How does a small protein grip a sheet where aromatic rings lie among charged and polar side chains? Covering the rings sheds water, but any polar group buried with them needs a new partner. This is the problem posed by the nucleoside-specific channel-forming protein of Acinetobacter.

Target sequence: MSLKSLSTVFLAATTLLGVQQANADVNATLWGIYSNNIKFSPKTVENAYLELEYYGQTGPIDWYGYFDAPKYFGGNDNIKGVWDKDGSKLFAENQPKVSFNRLTGKDLSVGPFKDWFFATDWIVDAGGHSNNSQNTLYYGLGTSIDTHTKLGMNVNVFAKQQWENYGAPNSYTSDDGGRLQVQFFYPLYSFNNGASLNYFTFTNYDFGSKLGDKDPNRTNEALVSTHVFSYNMKHLRLFTAARYFHNGGQFKDGAIANWGNGDFVQNSNGWGYYVAAGYQF

Starting minibinder, 71 residues: GKIKIYEDEDSIIVLEEKEDEYGKYYRIYYYDKDTGKPYQLEPPRKKYIPEDPKELKVYVKSLLEMQFKNR

All structures and shifts in binding here are computed, with no measurement to confirm them. Each candidate changes the baseline, the best binder so far. Changed residues are always the binder's, and the partners they touch are the target's.

Lys37, on a strand, rests against the target's Asp25, and Tyr48, in a loop, against Thr149 and Lys150. Does Lys37Phe + Tyr48Ser bind more tightly than the baseline?

Prediction: No, binding is weaker. Phe37 touches Ala24 and Asp25, but Ser48 keeps only Lys150, and binder Glu42 loses Ser144. Removing the ring at 48 may be the cost, though either change could be responsible.

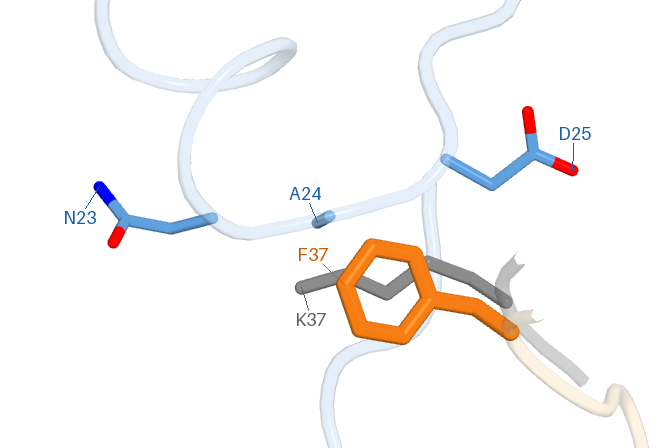
Lys37Phe near target Ala24 and Asp25, with the old side chain gray, the new one orange and target residues blue. Here and below, any dashes link polar atoms that lie close in one sampled model; the text follows the consensus of the predictions, so the two can differ.

In the binder's tail, Phe68 lies on Tyr55, Asp62 and Tyr64, while Lys69 forms a salt bridge with Glu53. Could Phe68Tyr + Lys69Tyr give a tighter hold?

Prediction: No, a far looser one. Tyr68 adds a hydrogen bond to Gln57, but Tyr69 sits against Glu53 without balancing its charge, which probably outweighs that bond.

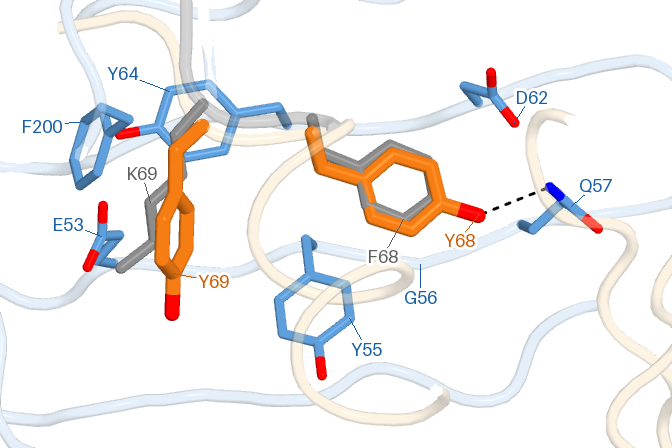
Phe68Tyr + Lys69Tyr among target Glu53, Tyr55, Gln57 and Tyr64.

Asp34 has no lasting partner, and Tyr48 still leans on Thr149 and Lys150. Is Asp34Asn + Tyr48Phe a gain, a loss or a wash?

Prediction: A gain, and our new baseline. Phe48 keeps both neighbors and adds His148, while Asn34 stays clear of the target. A ring without its hydroxyl may settle better here, although removing the charge at 34 could also matter.

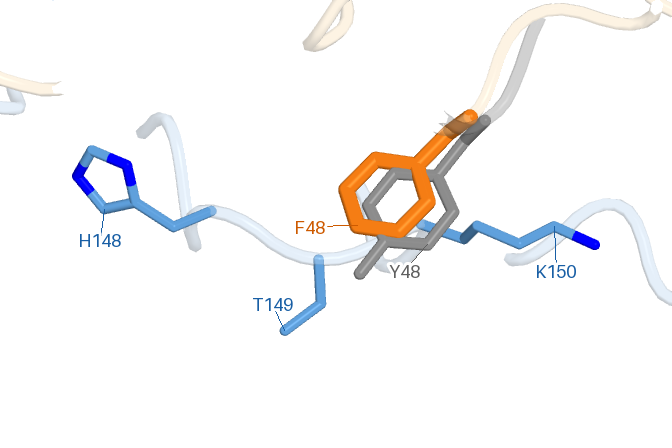
Tyr48Phe beside target His148, Thr149 and Lys150.

Pro44 sits in a loop without a regular contact. What is the verdict on Pro44Gln?

Prediction: Favorable, with stronger binding, so we keep it. Gln44 only grazes Lys150, but binder Glu42 gains a hydrogen bond to Asn154, Pro43 meets Lys114, and Tyr59 meets Lys150. Removing proline's constraint plausibly lets the loop fit better.

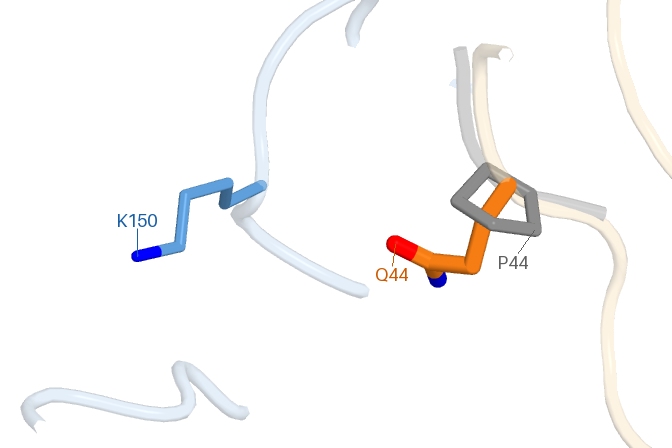
Pro44Gln near target Lys150.

Tyr31, on the third strand, does not consistently reach the target. Does Tyr31Leu help, hurt or do neither?

Prediction: Neither, and the baseline stands. Leucine finds no partner either, which likely explains the indifference.

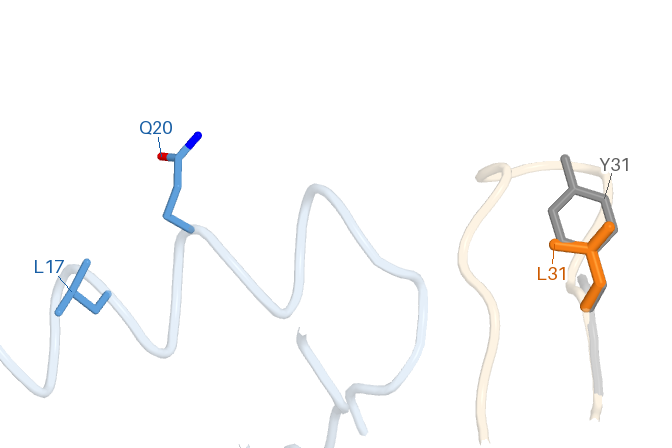
Tyr31Leu with target Leu17 and Gln20.

Asn70, in the tail, hydrogen-bonds to Gln181, touches Gln183 and engages Gln95 through its own backbone. Does Asn70Ser bind more tightly?

Prediction: No, binding is essentially unchanged, and asparagine stays. Serine loses Gln181 but preserves the other contacts, suggesting that this side-chain bond is dispensable.

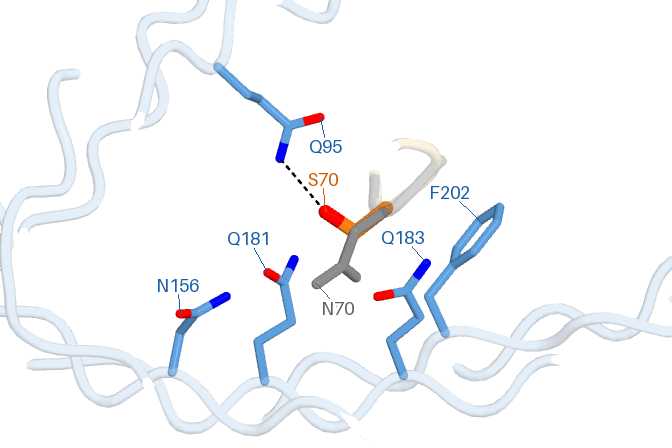
Asn70Ser among target Gln95, Gln181 and Gln183.

Tyr29, on the third strand, touches Leu17. The terminal Arg71 pairs with Glu51 and Glu53 while lying against Tyr64, Tyr66 and Phe202. Could Tyr29Trp + Arg71Ser tighten the hold?

Prediction: No, it loosens. Trp29 leaves Leu17. Ser71 hydrogen-bonds to Glu93 and Gln95 but gives up the salt bridges and both tyrosines. Serine may be too short for this site, though the loss at 29 clouds that reading.

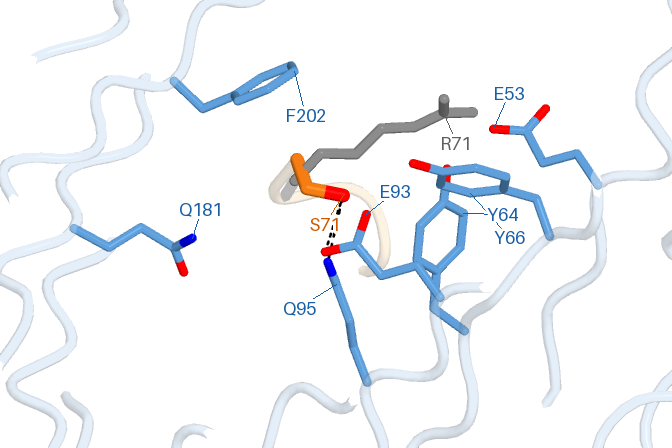
Arg71Ser among target Glu53, Tyr64, Glu93, Gln95 and Phe202.

Arg27, also on the third strand, pairs with Asp107, and Arg71 is back among its acids and rings. Is Arg27Pro + Arg71Leu a gain, a loss or a wash?

Prediction: A large loss. Leu71 keeps the aromatic neighbors but none of the polar bonds, and Pro27 loses Asp107. Proline lacks a backbone amide hydrogen and may disturb the strand, so we cannot blame leucine alone.

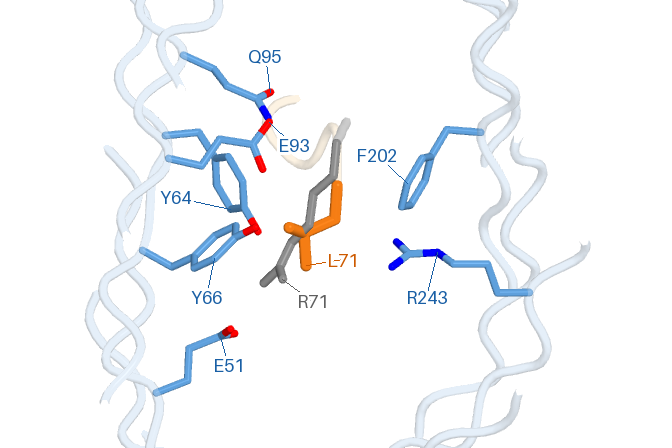
Arg71Leu among target Glu51, Tyr64, Tyr66 and Phe202.

Glu42, in a loop, touches Ser144 and Phe185 and hydrogen-bonds to Asn154. Glu65, on the helix, meets Tyr55, Asn232 and Arg237. How should we judge Glu42Tyr + Glu65Asp?

Prediction: Favorably; binding strengthens, and both changes join the baseline. Tyr42 trades the Asn154 bond for one to Lys97 and adds contact with Phe117. Asp65 retains the Arg237 salt bridge and hydrogen-bonds to Tyr55. An uncharged residue may suit the aromatic surroundings of 42, but the credit cannot be divided.

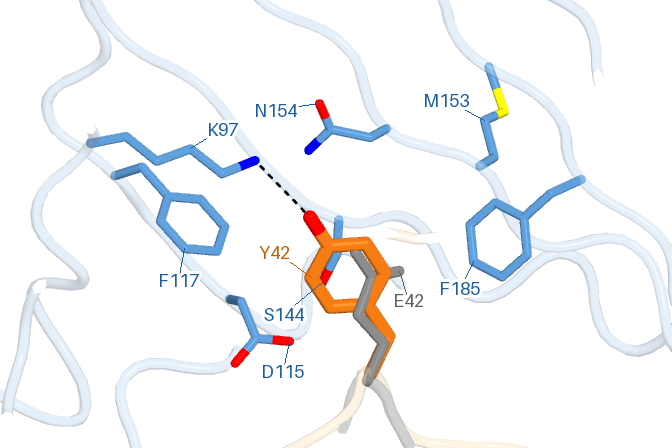
Glu42Tyr among target Lys97, Phe117, Ser144 and Phe185.

Tyr42 now reaches Lys97 and Phe117, while Lys69 pairs with Glu53 beside Tyr64 and Phe200. Does Tyr42Arg + Lys69Trp help, hurt or do neither?

Prediction: It hurts. Arg42 shifts to Gly152, Met153 and Asn154. Trp69 adds Phe202, Val228 and Phe239, but offers Glu53 a hydrogen bond in place of a salt bridge. The extra packing apparently cannot repay what the two positions surrender.

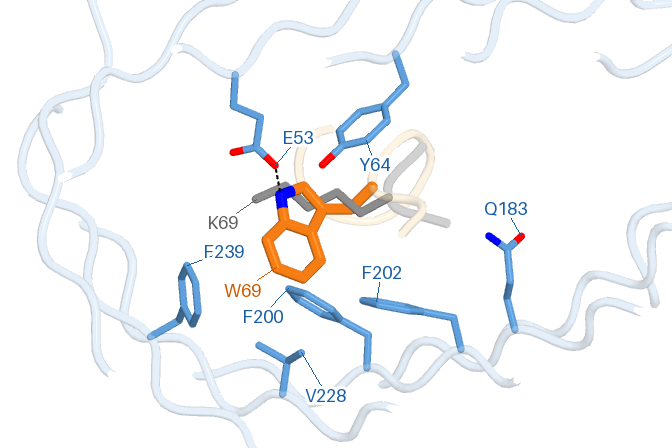
Lys69Trp among target Glu53, Phe200, Phe202, Val228 and Phe239.

Gln40, on the fourth strand, touches Arg102 and bonds through its backbone to Gln57. Tyr42 again lies by Lys97 and Phe117. Does Gln40Arg + Tyr42Arg bind more tightly?

Prediction: No, more weakly. Arg40 keeps the same contacts, while Arg42 leaves Lys97 and Phe117 for the backbones of Ile145 and Met153. Added positive charge near target Arg102 and Lys97 is a plausible liability.

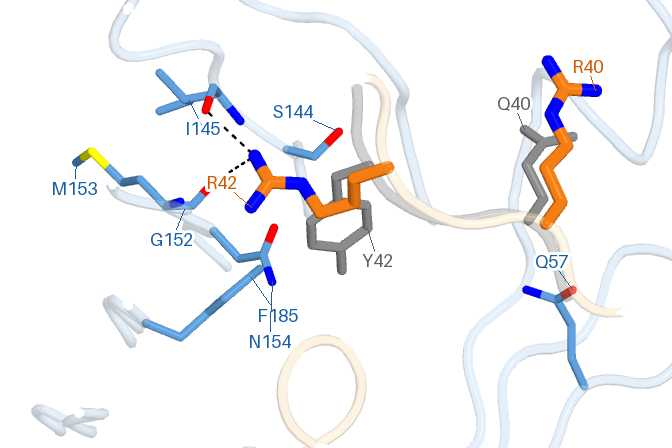
Gln40Arg + Tyr42Arg with target Gln57, Ile145, Met153 and Phe185.

Lys37 lies against Ala24 and Asp25. Could Lys37Arg give a firmer grip?

Prediction: No, the grip stays similar, and lysine remains. Arginine forms a salt bridge with Asp25 and a hydrogen bond to its backbone, but these may merely replace bonds to water.

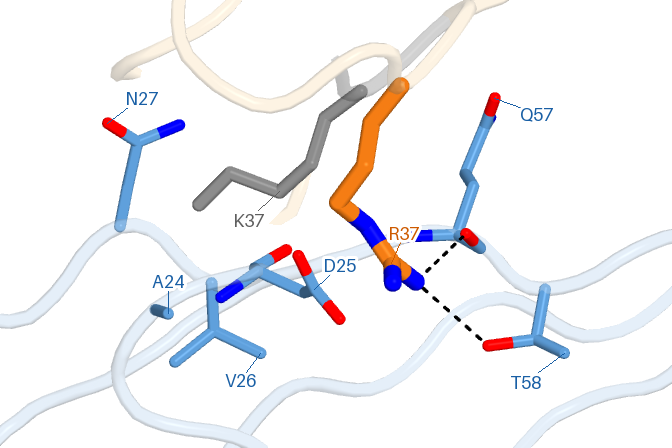
Lys37Arg beside target Ala24 and Asp25.

Tyr42 contacts Lys97, Phe117, Ser144 and Phe185, and Phe68 covers Tyr55, Asp62 and Tyr64. Is Tyr42Gln + Phe68Trp a gain, a loss or a wash?

Prediction: A wash, so neither is kept. Gln42 exchanges Lys97 and Phe117 for hydrogen bonds to Met153 and Asn154, while Trp68 adds Gln57. Either both are tolerated or their effects cancel.

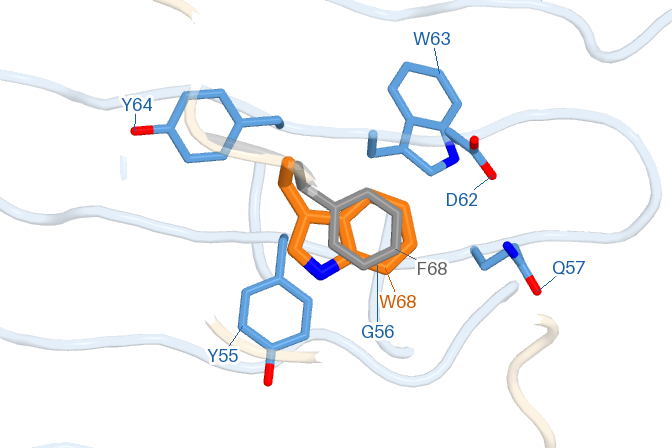
Phe68Trp among target Tyr55, Gln57, Asp62 and Tyr64.

Gln67 ends the helix against Phe185, its backbone bonded to Gln183, and Phe68 rests by Tyr55 and Tyr64. What is the verdict on Gln67Glu + Phe68Met?

Prediction: Indifferent, leaving the baseline in place. Glu67 preserves its contacts, and Met68 swaps Tyr64 for Gly56. Nonpolar bulk may be enough at 68.

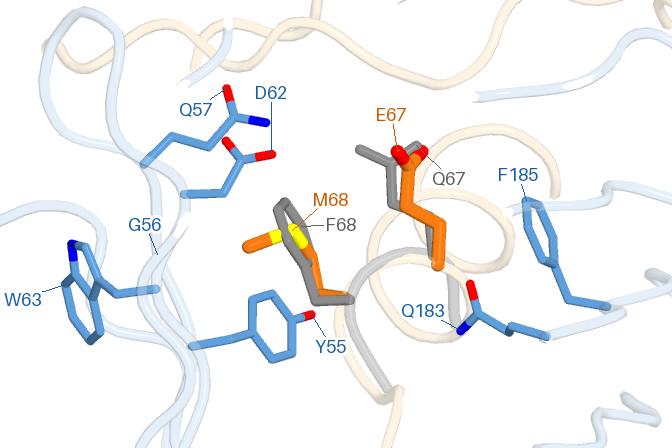
Gln67Glu + Phe68Met with target Tyr55, Gly56, Gln183 and Phe185.

Tyr39, on the fourth strand, covers Gly56 and Gln57, while Arg71 bridges Glu51 and Glu53. Does Tyr39Phe + Arg71Met help, hurt or do neither?

Prediction: Neither, and the baseline holds. Phe39 sits as tyrosine does. Met71 loses both salt bridges, keeps Phe202 and bonds through its backbone to Arg243. The contacts do not explain why this costs so little, but they caution against calling arginine essential.

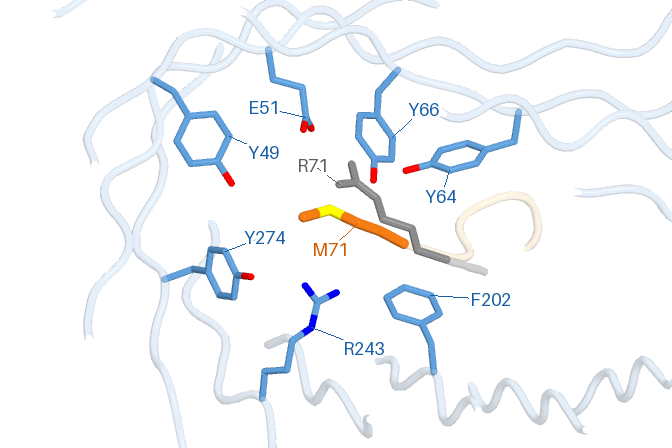
Arg71Met among target Glu51, Tyr64, Phe202 and Arg243.

Arg27 now pairs with Asp115, and Pro43, in a loop, touches Lys114. Does Arg27Glu + Pro43Leu bind more tightly?

Prediction: No, binding is much the same, and neither change is adopted. Glu27 loses the salt bridge, while Leu43 adds Asp146, perhaps in compensation. This suggests that the earlier loss with Pro27 involves more than a missing charge at 27.

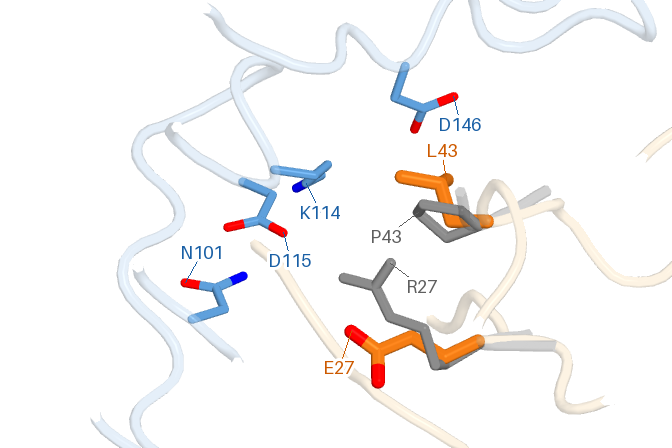
Arg27Glu + Pro43Leu near target Lys114, Asp115 and Asp146.

The best design carries Asp34Asn + Glu42Tyr + Pro44Gln + Tyr48Phe + Glu65Asp. It is predicted to bind far better than the start, with a confidently modelled interface.

Final sequence: GKIKIYEDEDSIIVLEEKEDEYGKYYRIYYYDKNTGKPYQLYPQRKKFIPEDPKELKVYVKSLLDMQFKNR

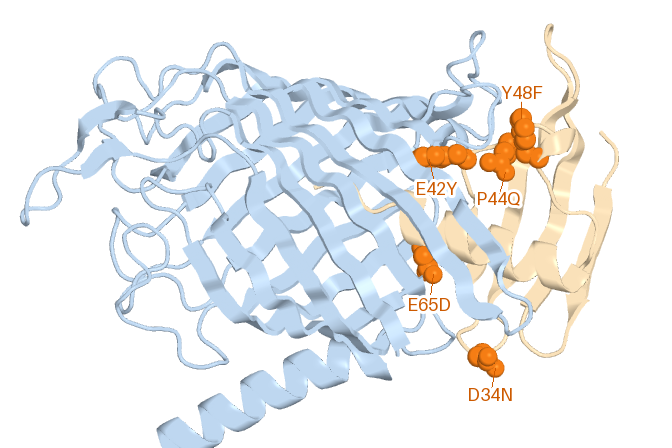
The final complex, with the target pale blue, the binder pale orange and side chains that differ from the start as orange spheres.

So what does this target want? The predictions favor a binder helix that lays Leu63 and Met66 over target Phe185 and Pro187, although neither position is varied here, with an acid at 65 facing Arg237. In the tail, they favor nonpolar bulk at 68 and lysine at 69 beside target Glu53. Position 70 accepts serine, and 71 seems to suit a long, flexible side chain, arginine or possibly methionine.

In the binder's loops, the predictions favor an uncharged hydrogen-bonding residue such as tyrosine at 42, glutamine over proline at 44, and phenylalanine at 48. They disfavor candidates with aromatic rings at 69, arginine at 42, serine at 48, serine or leucine at 71, or proline in the strand at 27. Each of those warnings comes from paired changes, so those at 42 and 69, which recur with different companions, are among the best supported.